The target is an NAD-binding protein from Hyphomicrobiales.

Target sequence: MTKLINNVLTVSNLRNIVEAFALAKAAGVDLRALQGALAHSSGGSFILQAIGHKIGPGIAEHIAALNRKDVHAFAEAMRARGLDPATIEEWAISGPDGLPALVNAMTVPTS

Starting minibinder sequence: SLERRLSRYMDADEIDTAFEILRADGGSPQAIEDALEFVVLRLWRDREQKEVNQRDGAPEVRSKSDDELKALAEELLAEMQAAVAAE

Predicted structure:
Amino acid sequence: MTKLINNVLTVSNLRNIVEAFALAKAAGVDLRALQGALAHSSGGSFILQAIGHKIGPGIAEHIAALNRKDVHAFAEAMRARGLDPATIEEWAISGPDGLPALVNAMTVPTS
Amino acid sequence: SLERRLSRYMDADEIDTAFEILRADGGSPQAIEDALEFVVLRLWRDREQKEVNQRDGAPEVRSKSDDELKALAEELLAEMQAAVAAE
């Protein structure tokens, strides 16, 4: 149970990052600088710090596919228990689609 | 066995993904680098989870450094490459 909950929270955080960073980019914010500024802030997360660091362009779509499976696994486990996961499932499921673009935007070009 | 060693760090879907990455583009140098990155990510996740468990009172074993994680990932990748070559 803990793994399922951890994973759906991770993908939900990814969706939050995708949505917030799209607006920050449109507002002219440097996304790499924003990532760094959030490293020790209450709005930070493990997944935010992995993007462009541990998750590079070559594995981003593979990670996204696994993240979609994690949301489905959580939702299936909740429905099997007679629980309704719709709110978090509907929010989280689109997050992985934005991961490749974020990885590309936040991969450091100086190497 | 290799599968047993990998299962310590990854579930079946993640292991399948790691091999899918490794086999990409006919086993190109880029595919090898990507597979290494994927394995490193999984070892990093495992270290983070074990550190949480240790804070909850699980005993003892010292967490691997980043260099130790990379060395283990390289060892696992070499075994994966050997397994692919034996196919």

All structures and binding effects described here are computed predictions, not measurements.

## Round 1: positions 13, 38 and 41

The binder's first swaps are Asp13→Gly, Phe38→Leu and Leu41→Ile. Asp13, in helix 2, forms a salt bridge with target Lys69. In helix 3, Phe38 rests against target Ile59, Ile63 and Leu66, and Leu41 against Ile55 and Ile63.

With these swaps, the modeled complex seems far more loosely bound, and the starting design remains the running best. No reliable binding arrangement emerges. Losing a charge pair while reshaping two hydrophobic side chains may remove too much support.

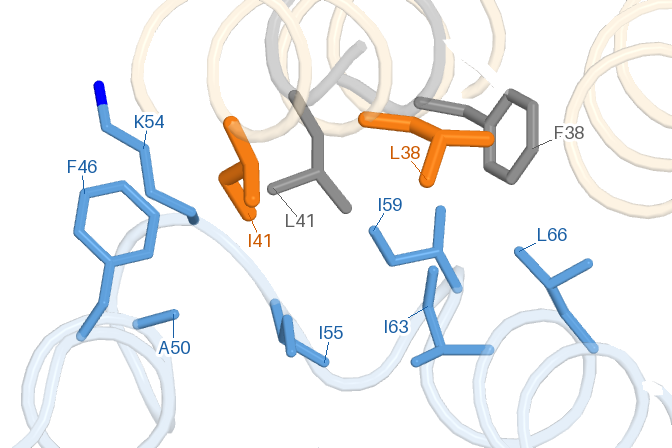
Leu41→Ile and Phe38→Leu (old side chains gray, new ones orange), with target residues including Ile55, Ile59, Ile63 and Leu66 in blue. Here and below, any dashes link polar atoms that lie close in one sampled model; the text goes by what most predictions agree on, which may be fewer bonds.

## Round 2: positions 37, 54 and 56

Consider Glu37→Gln, Gln54→Gly and Asp56→Glu. Glu37, in helix 3, touches target Lys54 and Ile59 and hydrogen-bonds to the Gly56 backbone. The binder's Gln54 (loop) and Asp56 (helix 4) make no lasting contact.

Relative to the running best, predicted affinity is raised, and all three swaps carry forward. Gln37 keeps the same partners, while binder Gln49 gains contact with target Phe46. A neutral amide may suit the target's loop backbone better than a carboxylate, though the other swaps could contribute.

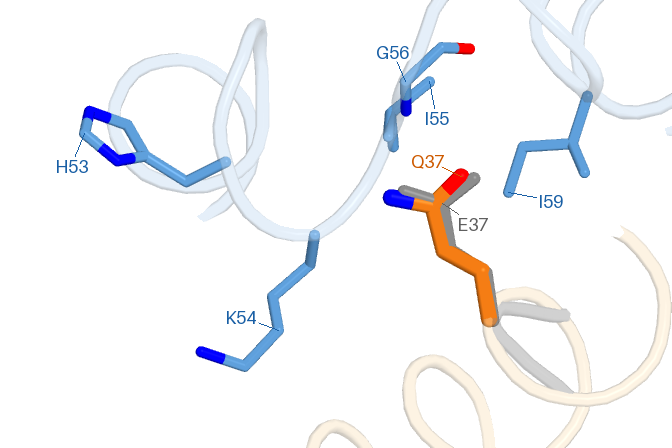
Glu37→Gln beside target His53, Lys54, Gly56 and Ile59.

## Round 3: positions 13 and 44

This round makes Asp13→Leu and Trp44→Glu. Asp13 currently only grazes target Leu66 and Lys69, while Trp44, in helix 3, lies across Phe46, Ala50 and Lys54.

The modeled pair appears to impair binding severely and is dropped. Leu13 settles against target Leu66 and Lys69, and Glu44 forms a salt bridge with Lys54 but misses Phe46 and Ala50. Several other packing contacts disappear. An exposed charge pair probably cannot replace tryptophan's broad nonpolar face.

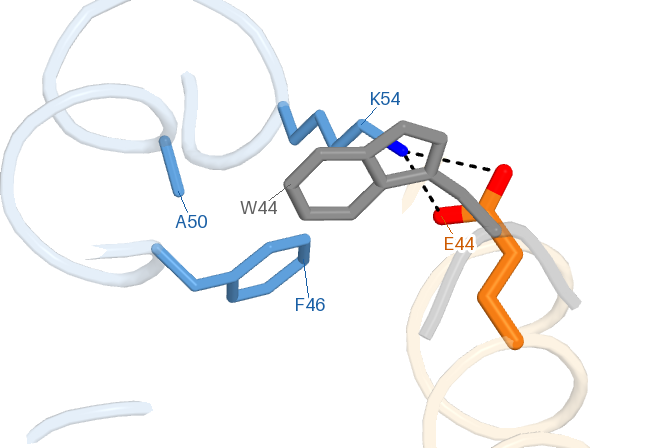
Trp44→Glu with target Phe46, Ala50 and Lys54.

## Round 4: positions 38 and 48

Phe38→Tyr and Glu48→Gln both fall in helix 3. Phe38 meets target Ile59, Ile63 and Leu66, and Glu48 leans on target Phe46.

So, the variant versus the running best: they are predicted to bind about the same, and the swaps are not kept. Both new residues retain their predecessors' partners, with gains and losses elsewhere. Preserving side-chain shape may be enough at these sites.

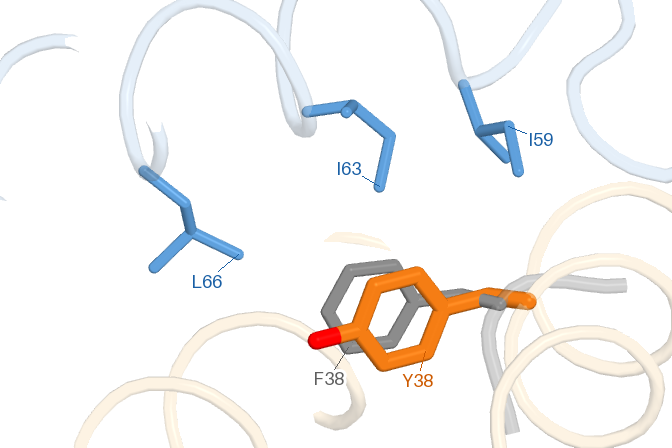
Phe38→Tyr with target Ile59, Ile63 and Leu66.

## Round 5: positions 3 and 50

Next come Glu3→Arg in helix 1 and Lys50→Pro in a loop. Neither original residue consistently touches the target.

Once these swaps are made, the binder is predicted to hold the target more tightly and becomes the running best. The new residues make no lasting contact either. Binder Asp13 gains packing against target Leu66, while binder Arg55 approaches the similarly positive target Lys3. Proline might stiffen the loop, but the contacts do not clearly explain the gain.

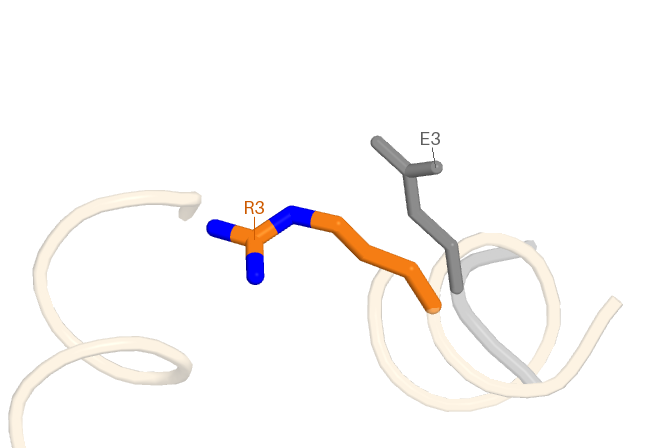
Glu3→Arg, with no target residue near enough to draw.

## Round 6: positions 11, 14 and 37

The swaps are Asp11→Glu, Glu14→Asp and Gln37→Ile. Loop residue Asp11 pairs with target Lys3, and Glu14, in helix 2, touches target Leu66. Gln37 now hydrogen-bonds to the target backbone at His53 and Gly56 and contacts Lys54 and Ile59.

Under these swaps, computed affinity moves sharply downward, so they are discarded. The binder's placement is too uncertain to read contacts from. Isoleucine's side chain cannot form hydrogen bonds, which is one plausible cause.

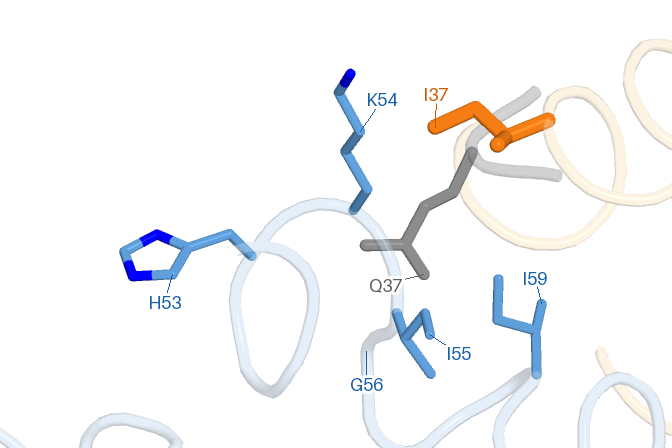
Gln37→Ile beside target His53, Lys54, Gly56 and Ile59.

## Round 7: positions 14 and 41

Here Glu14→Arg accompanies Leu41→Ile. Glu14 touches target Leu66, and Leu41 sits among target Lys54, Ile55 and Ile63.

With this pair, the predicted complex seems more loosely bound, and the running best stands. Arg14 keeps Leu66 and adds a salt bridge to target Asp70, while Ile41 trades Ile63 for Ile59. Isoleucine branches closer to the backbone than leucine and may fit less well, outweighing the new charge pair.

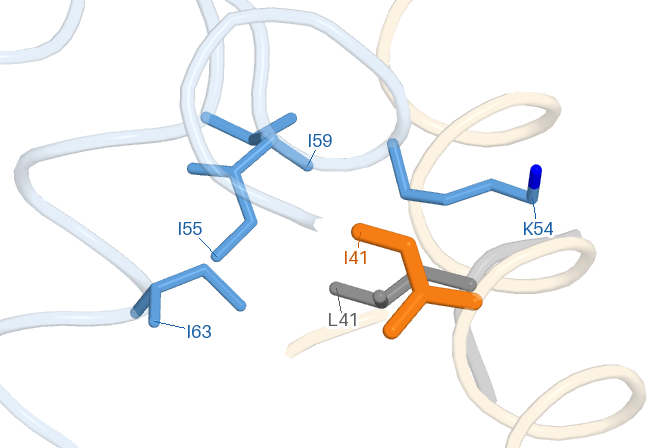
Leu41→Ile among target Lys54, Ile55, Ile59 and Ile63.

## Round 8: positions 17 and 44

This round combines Thr17→Phe and Trp44→Phe. Thr17, in helix 2, contacts target His62 and Leu66, while Trp44 spans target Phe46, Ala50 and Lys54.

What is modeled here appears to impair binding greatly, and neither swap is kept. Phe17 adds contact with target Ala65, but Phe44 retains only Lys54, and binder Gln49 also leaves Phe46. The smaller ring probably lacks tryptophan's reach, although crowding at position 17 could contribute.

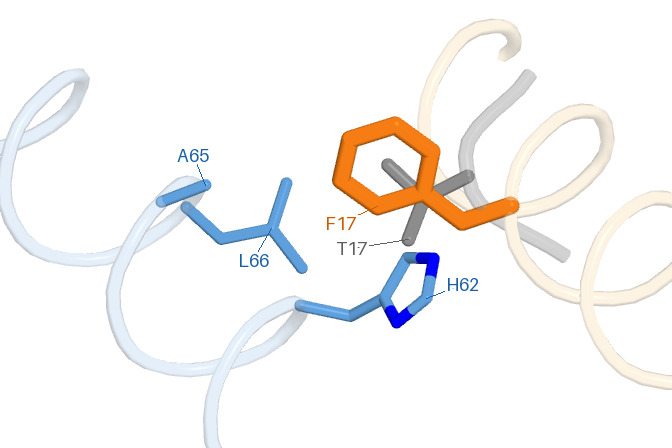
Thr17→Phe with target His62, Ala65 and Leu66.

## Round 9: positions 20 and 52

Consider Glu20→Ser in helix 2 and Val52→Phe in a loop. Glu20 rests on target His62, and Val52 on target Asn6.

Relative to the running best, expected affinity is lowered, so the pair is set aside. Ser20 only brushes His62, and Phe52 meets target Thr2 instead of Asn6. Serine may be too short, or the ring too bulky for valine's place.

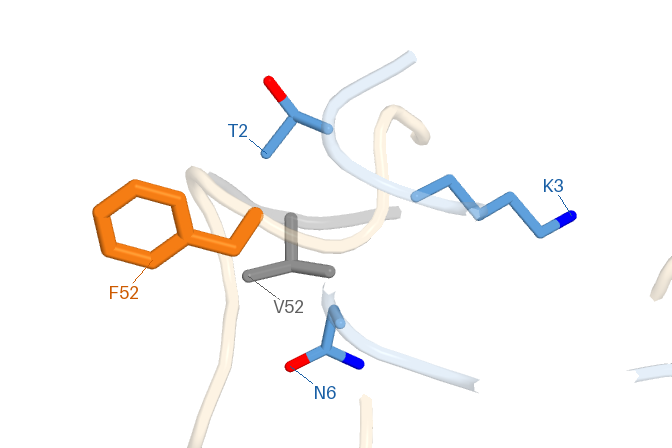
Val52→Phe near target Thr2, Lys3 and Asn6.

## Round 10: positions 11, 21 and 38

The swaps are Asp11→Glu, Ile21→Val and Phe38→Leu. Asp11 pairs with target Lys3, Ile21 in helix 2 touches target Ile59 and His62, and Phe38 covers target Ile59, Ile63 and Leu66.

So, this variant versus the running best: the variant is predicted to bind more weakly and is dropped. Glu11 preserves the salt bridge, but Val21 keeps only His62 and Leu38 only Ile59. The smaller side chains likely leave the hydrophobic patch poorly covered.

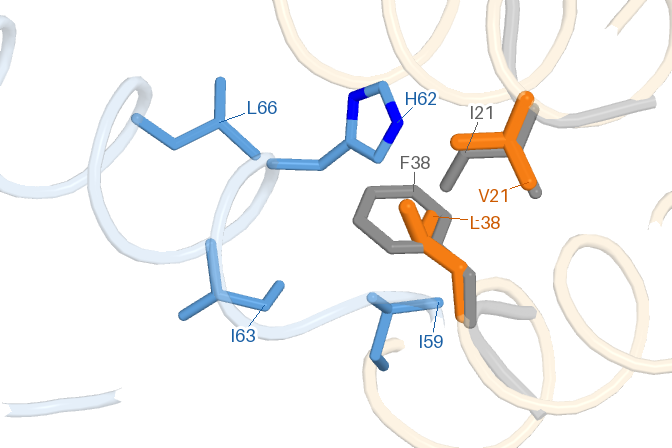
Phe38→Leu and Ile21→Val with target Ile59, His62, Ile63 and Leu66.

## Round 11: positions 42, 58 and 59

Arg42→Met in helix 3 comes with Ala58→Gly and Pro59→Glu in helix 4. Arg42 skims target Ile63 and Leu66, and the other two have no persistent contact.

Once these swaps are made, the binder binds more tightly in the prediction, giving a new running best. None of the new residues steadily touches the target, and binder Glu20 loosens from target His62. Removing a charge beside a hydrophobic patch might help, but the contacts leave the gain unexplained.

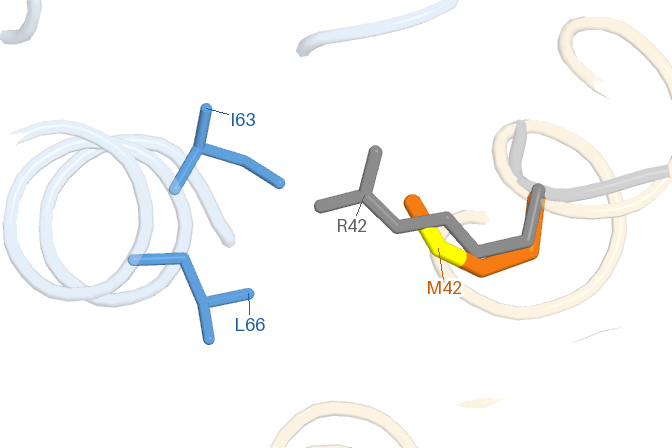
Arg42→Met with target Ile63 and Leu66.

## Round 12: positions 13, 34 and 37

Next are Asp13→Asn, Asp34→Leu and Gln37→Ala. Asp13 touches target Leu66 and pairs with Lys69, Asp34 in helix 3 meets target Gly58, and Gln37 bonds to the backbone of target His53 and Gly56.

Under these swaps, predicted affinity moves downward, and none is retained. Leu34 adds contact with target Ile59, but Asn13 loses the salt bridge and Ala37 has no lasting contact. The extra packing probably cannot repay the lost polar interactions.

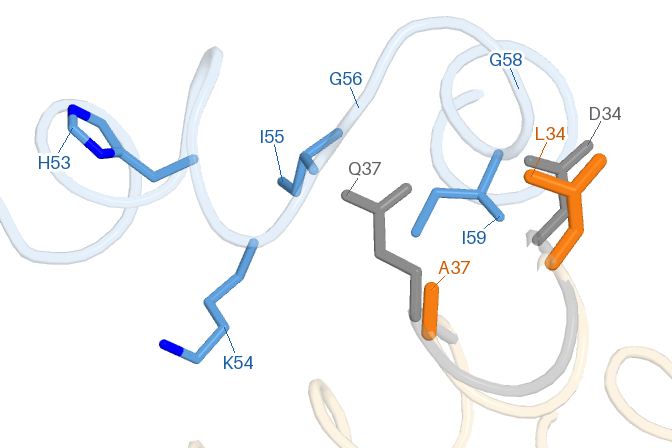
Gln37→Ala and Asp34→Leu beside target His53, Gly56, Gly58 and Ile59.

## Round 13: positions 41, 45 and 52

This round makes Leu41→Ile, Arg45→Met and Val52→Ala. Leu41 contacts target Lys54, Ile55 and Ile63, Arg45 in helix 3 grazes target Phe46, and Val52 touches target Lys3 and Asn6.

With these swaps, the computed complex seems more loosely bound, leaving the running best unchanged. Ile41 again misses Ile63, Met45 makes no stable contact, and Ala52 keeps only Asn6. Thinner packing at several sites is the likely cost.

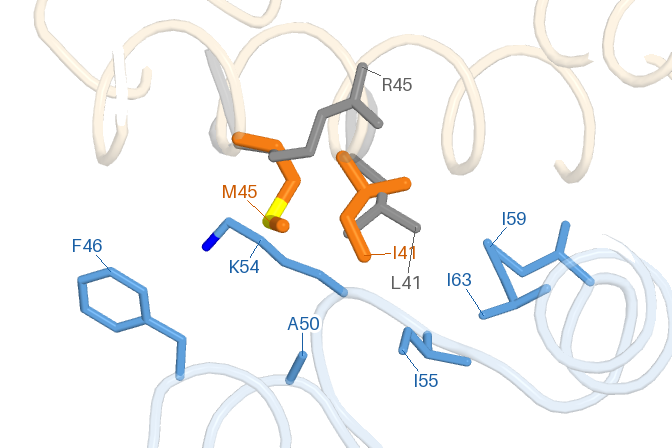
Leu41→Ile and Arg45→Met with target Phe46, Lys54, Ile55 and Ile63.

## Round 14: positions 13 and 41

Consider Asp13→Tyr and Leu41→Met. Asp13 lies against target Leu66 and pairs with Lys69, while Leu41 meets target Lys54, Ile55 and Ile63.

Relative to the running best, modeled affinity is lowered, and both swaps are discarded. Tyr13 touches the same residues without a salt bridge, and Met41 loses Ile63. Since flexible methionine misses the same partner as isoleucine, leucine's particular shape may matter, alongside the lost charge.

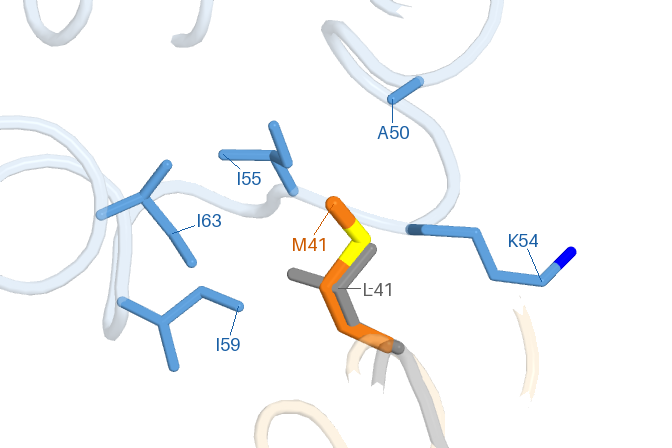
Leu41→Met among target Lys54, Ile55, Ile59 and Ile63.

## Round 15: positions 20, 21 and 44

The swaps are Glu20→His, Ile21→Ser and Trp44→Leu. Glu20 lightly brushes target His62, Ile21 rests against it, and Trp44 covers target Phe46, Ala50 and Lys54.

The modeled combination appears to weaken binding greatly and is not kept. His20 and Ser21 make only glancing contacts, Leu44 holds only Lys54, and binder Leu41 loses target Ile55. As with the other Trp44 replacements, uncovering Phe46 and Ala50 is a likely contributor.

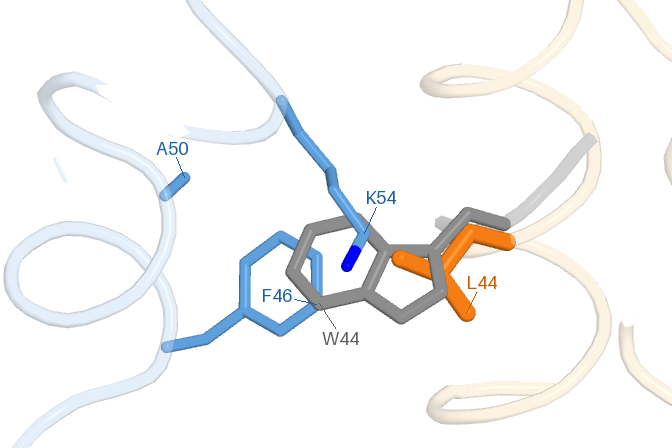
Trp44→Leu with target Phe46, Ala50 and Lys54.

## Round 16: positions 11, 14 and 37

Here the swaps are Asp11→Asn, Glu14→Asp and Gln37→Arg. Asp11 pairs with target Lys3, Glu14 touches target Leu66, and Gln37 hydrogen-bonds to target His53 and Gly56.

Under these swaps, expected affinity moves downward, and the running best stands. Asn11 loses the salt bridge, Asp14 scarcely reaches Leu66, and Arg37 finds no steady partner. Arginine may be too long for this site, or repelled by target Lys54.

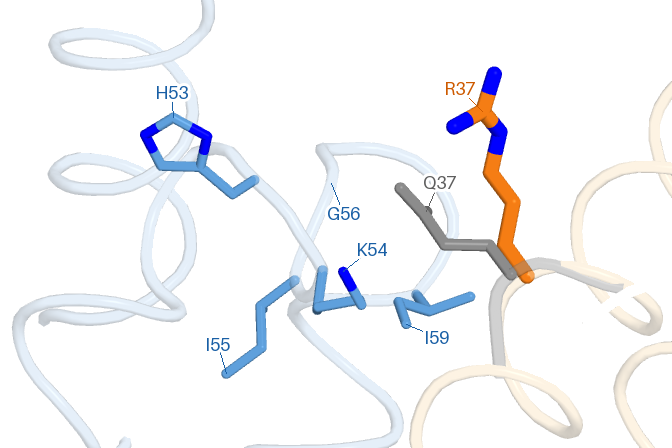
Gln37→Arg beside target His53, Lys54, Gly56 and Ile59.

## What the predictions favor

The overall best design comes from round 11 and is predicted to bind far better than the start. It carries Glu3→Arg, Glu37→Gln, Arg42→Met, Lys50→Pro, Gln54→Gly, Asp56→Glu, Ala58→Gly and Pro59→Glu.

Final sequence: SLRRRLSRYMDADEIDTAFEILRADGGSPQAIEDALQFVVLMLWRDREQPEVNGREGGEEVRSKSDDELKALAEELLAEMQAAVAAE

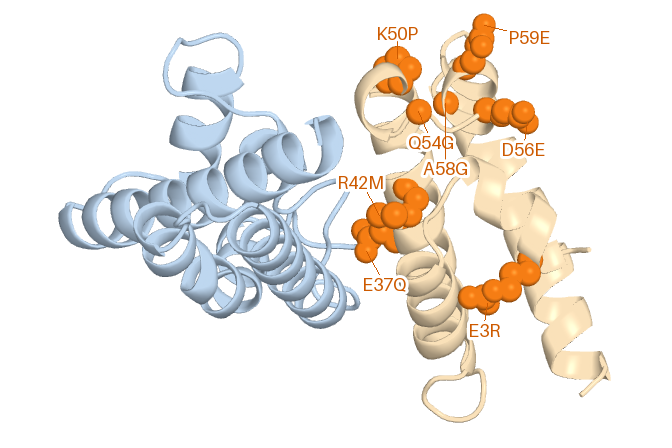
The whole final complex, with the target pale blue, the binder pale orange and side chains that differ from the start as orange spheres.

Because swaps always come in groups, preferences at single positions are inferences. In the confidently modeled final interface, binder helix 3 supplies the core. The predictions favor tryptophan at 44 over target Phe46 and Ala50, leucine at 41 reaching Ile55 and Ile63, and phenylalanine or tyrosine at 38 across Ile59, Ile63 and Leu66. At 37 they favor glutamine, hydrogen-bonded to the target's loop backbone.

Around this core, they favor acidic residues at 11 and 13 facing target Lys3 and Lys69, with binder Glu14, Thr17 and Ile21 lining target His62 and Leu66, and binder Val52 against target Lys3 and Asn6. They disfavor shrinking the aromatic residues, reshaping Leu41, or trading established polar interactions for extra packing. The predicted gains come from preserving this core and varying mostly positions with little direct contact.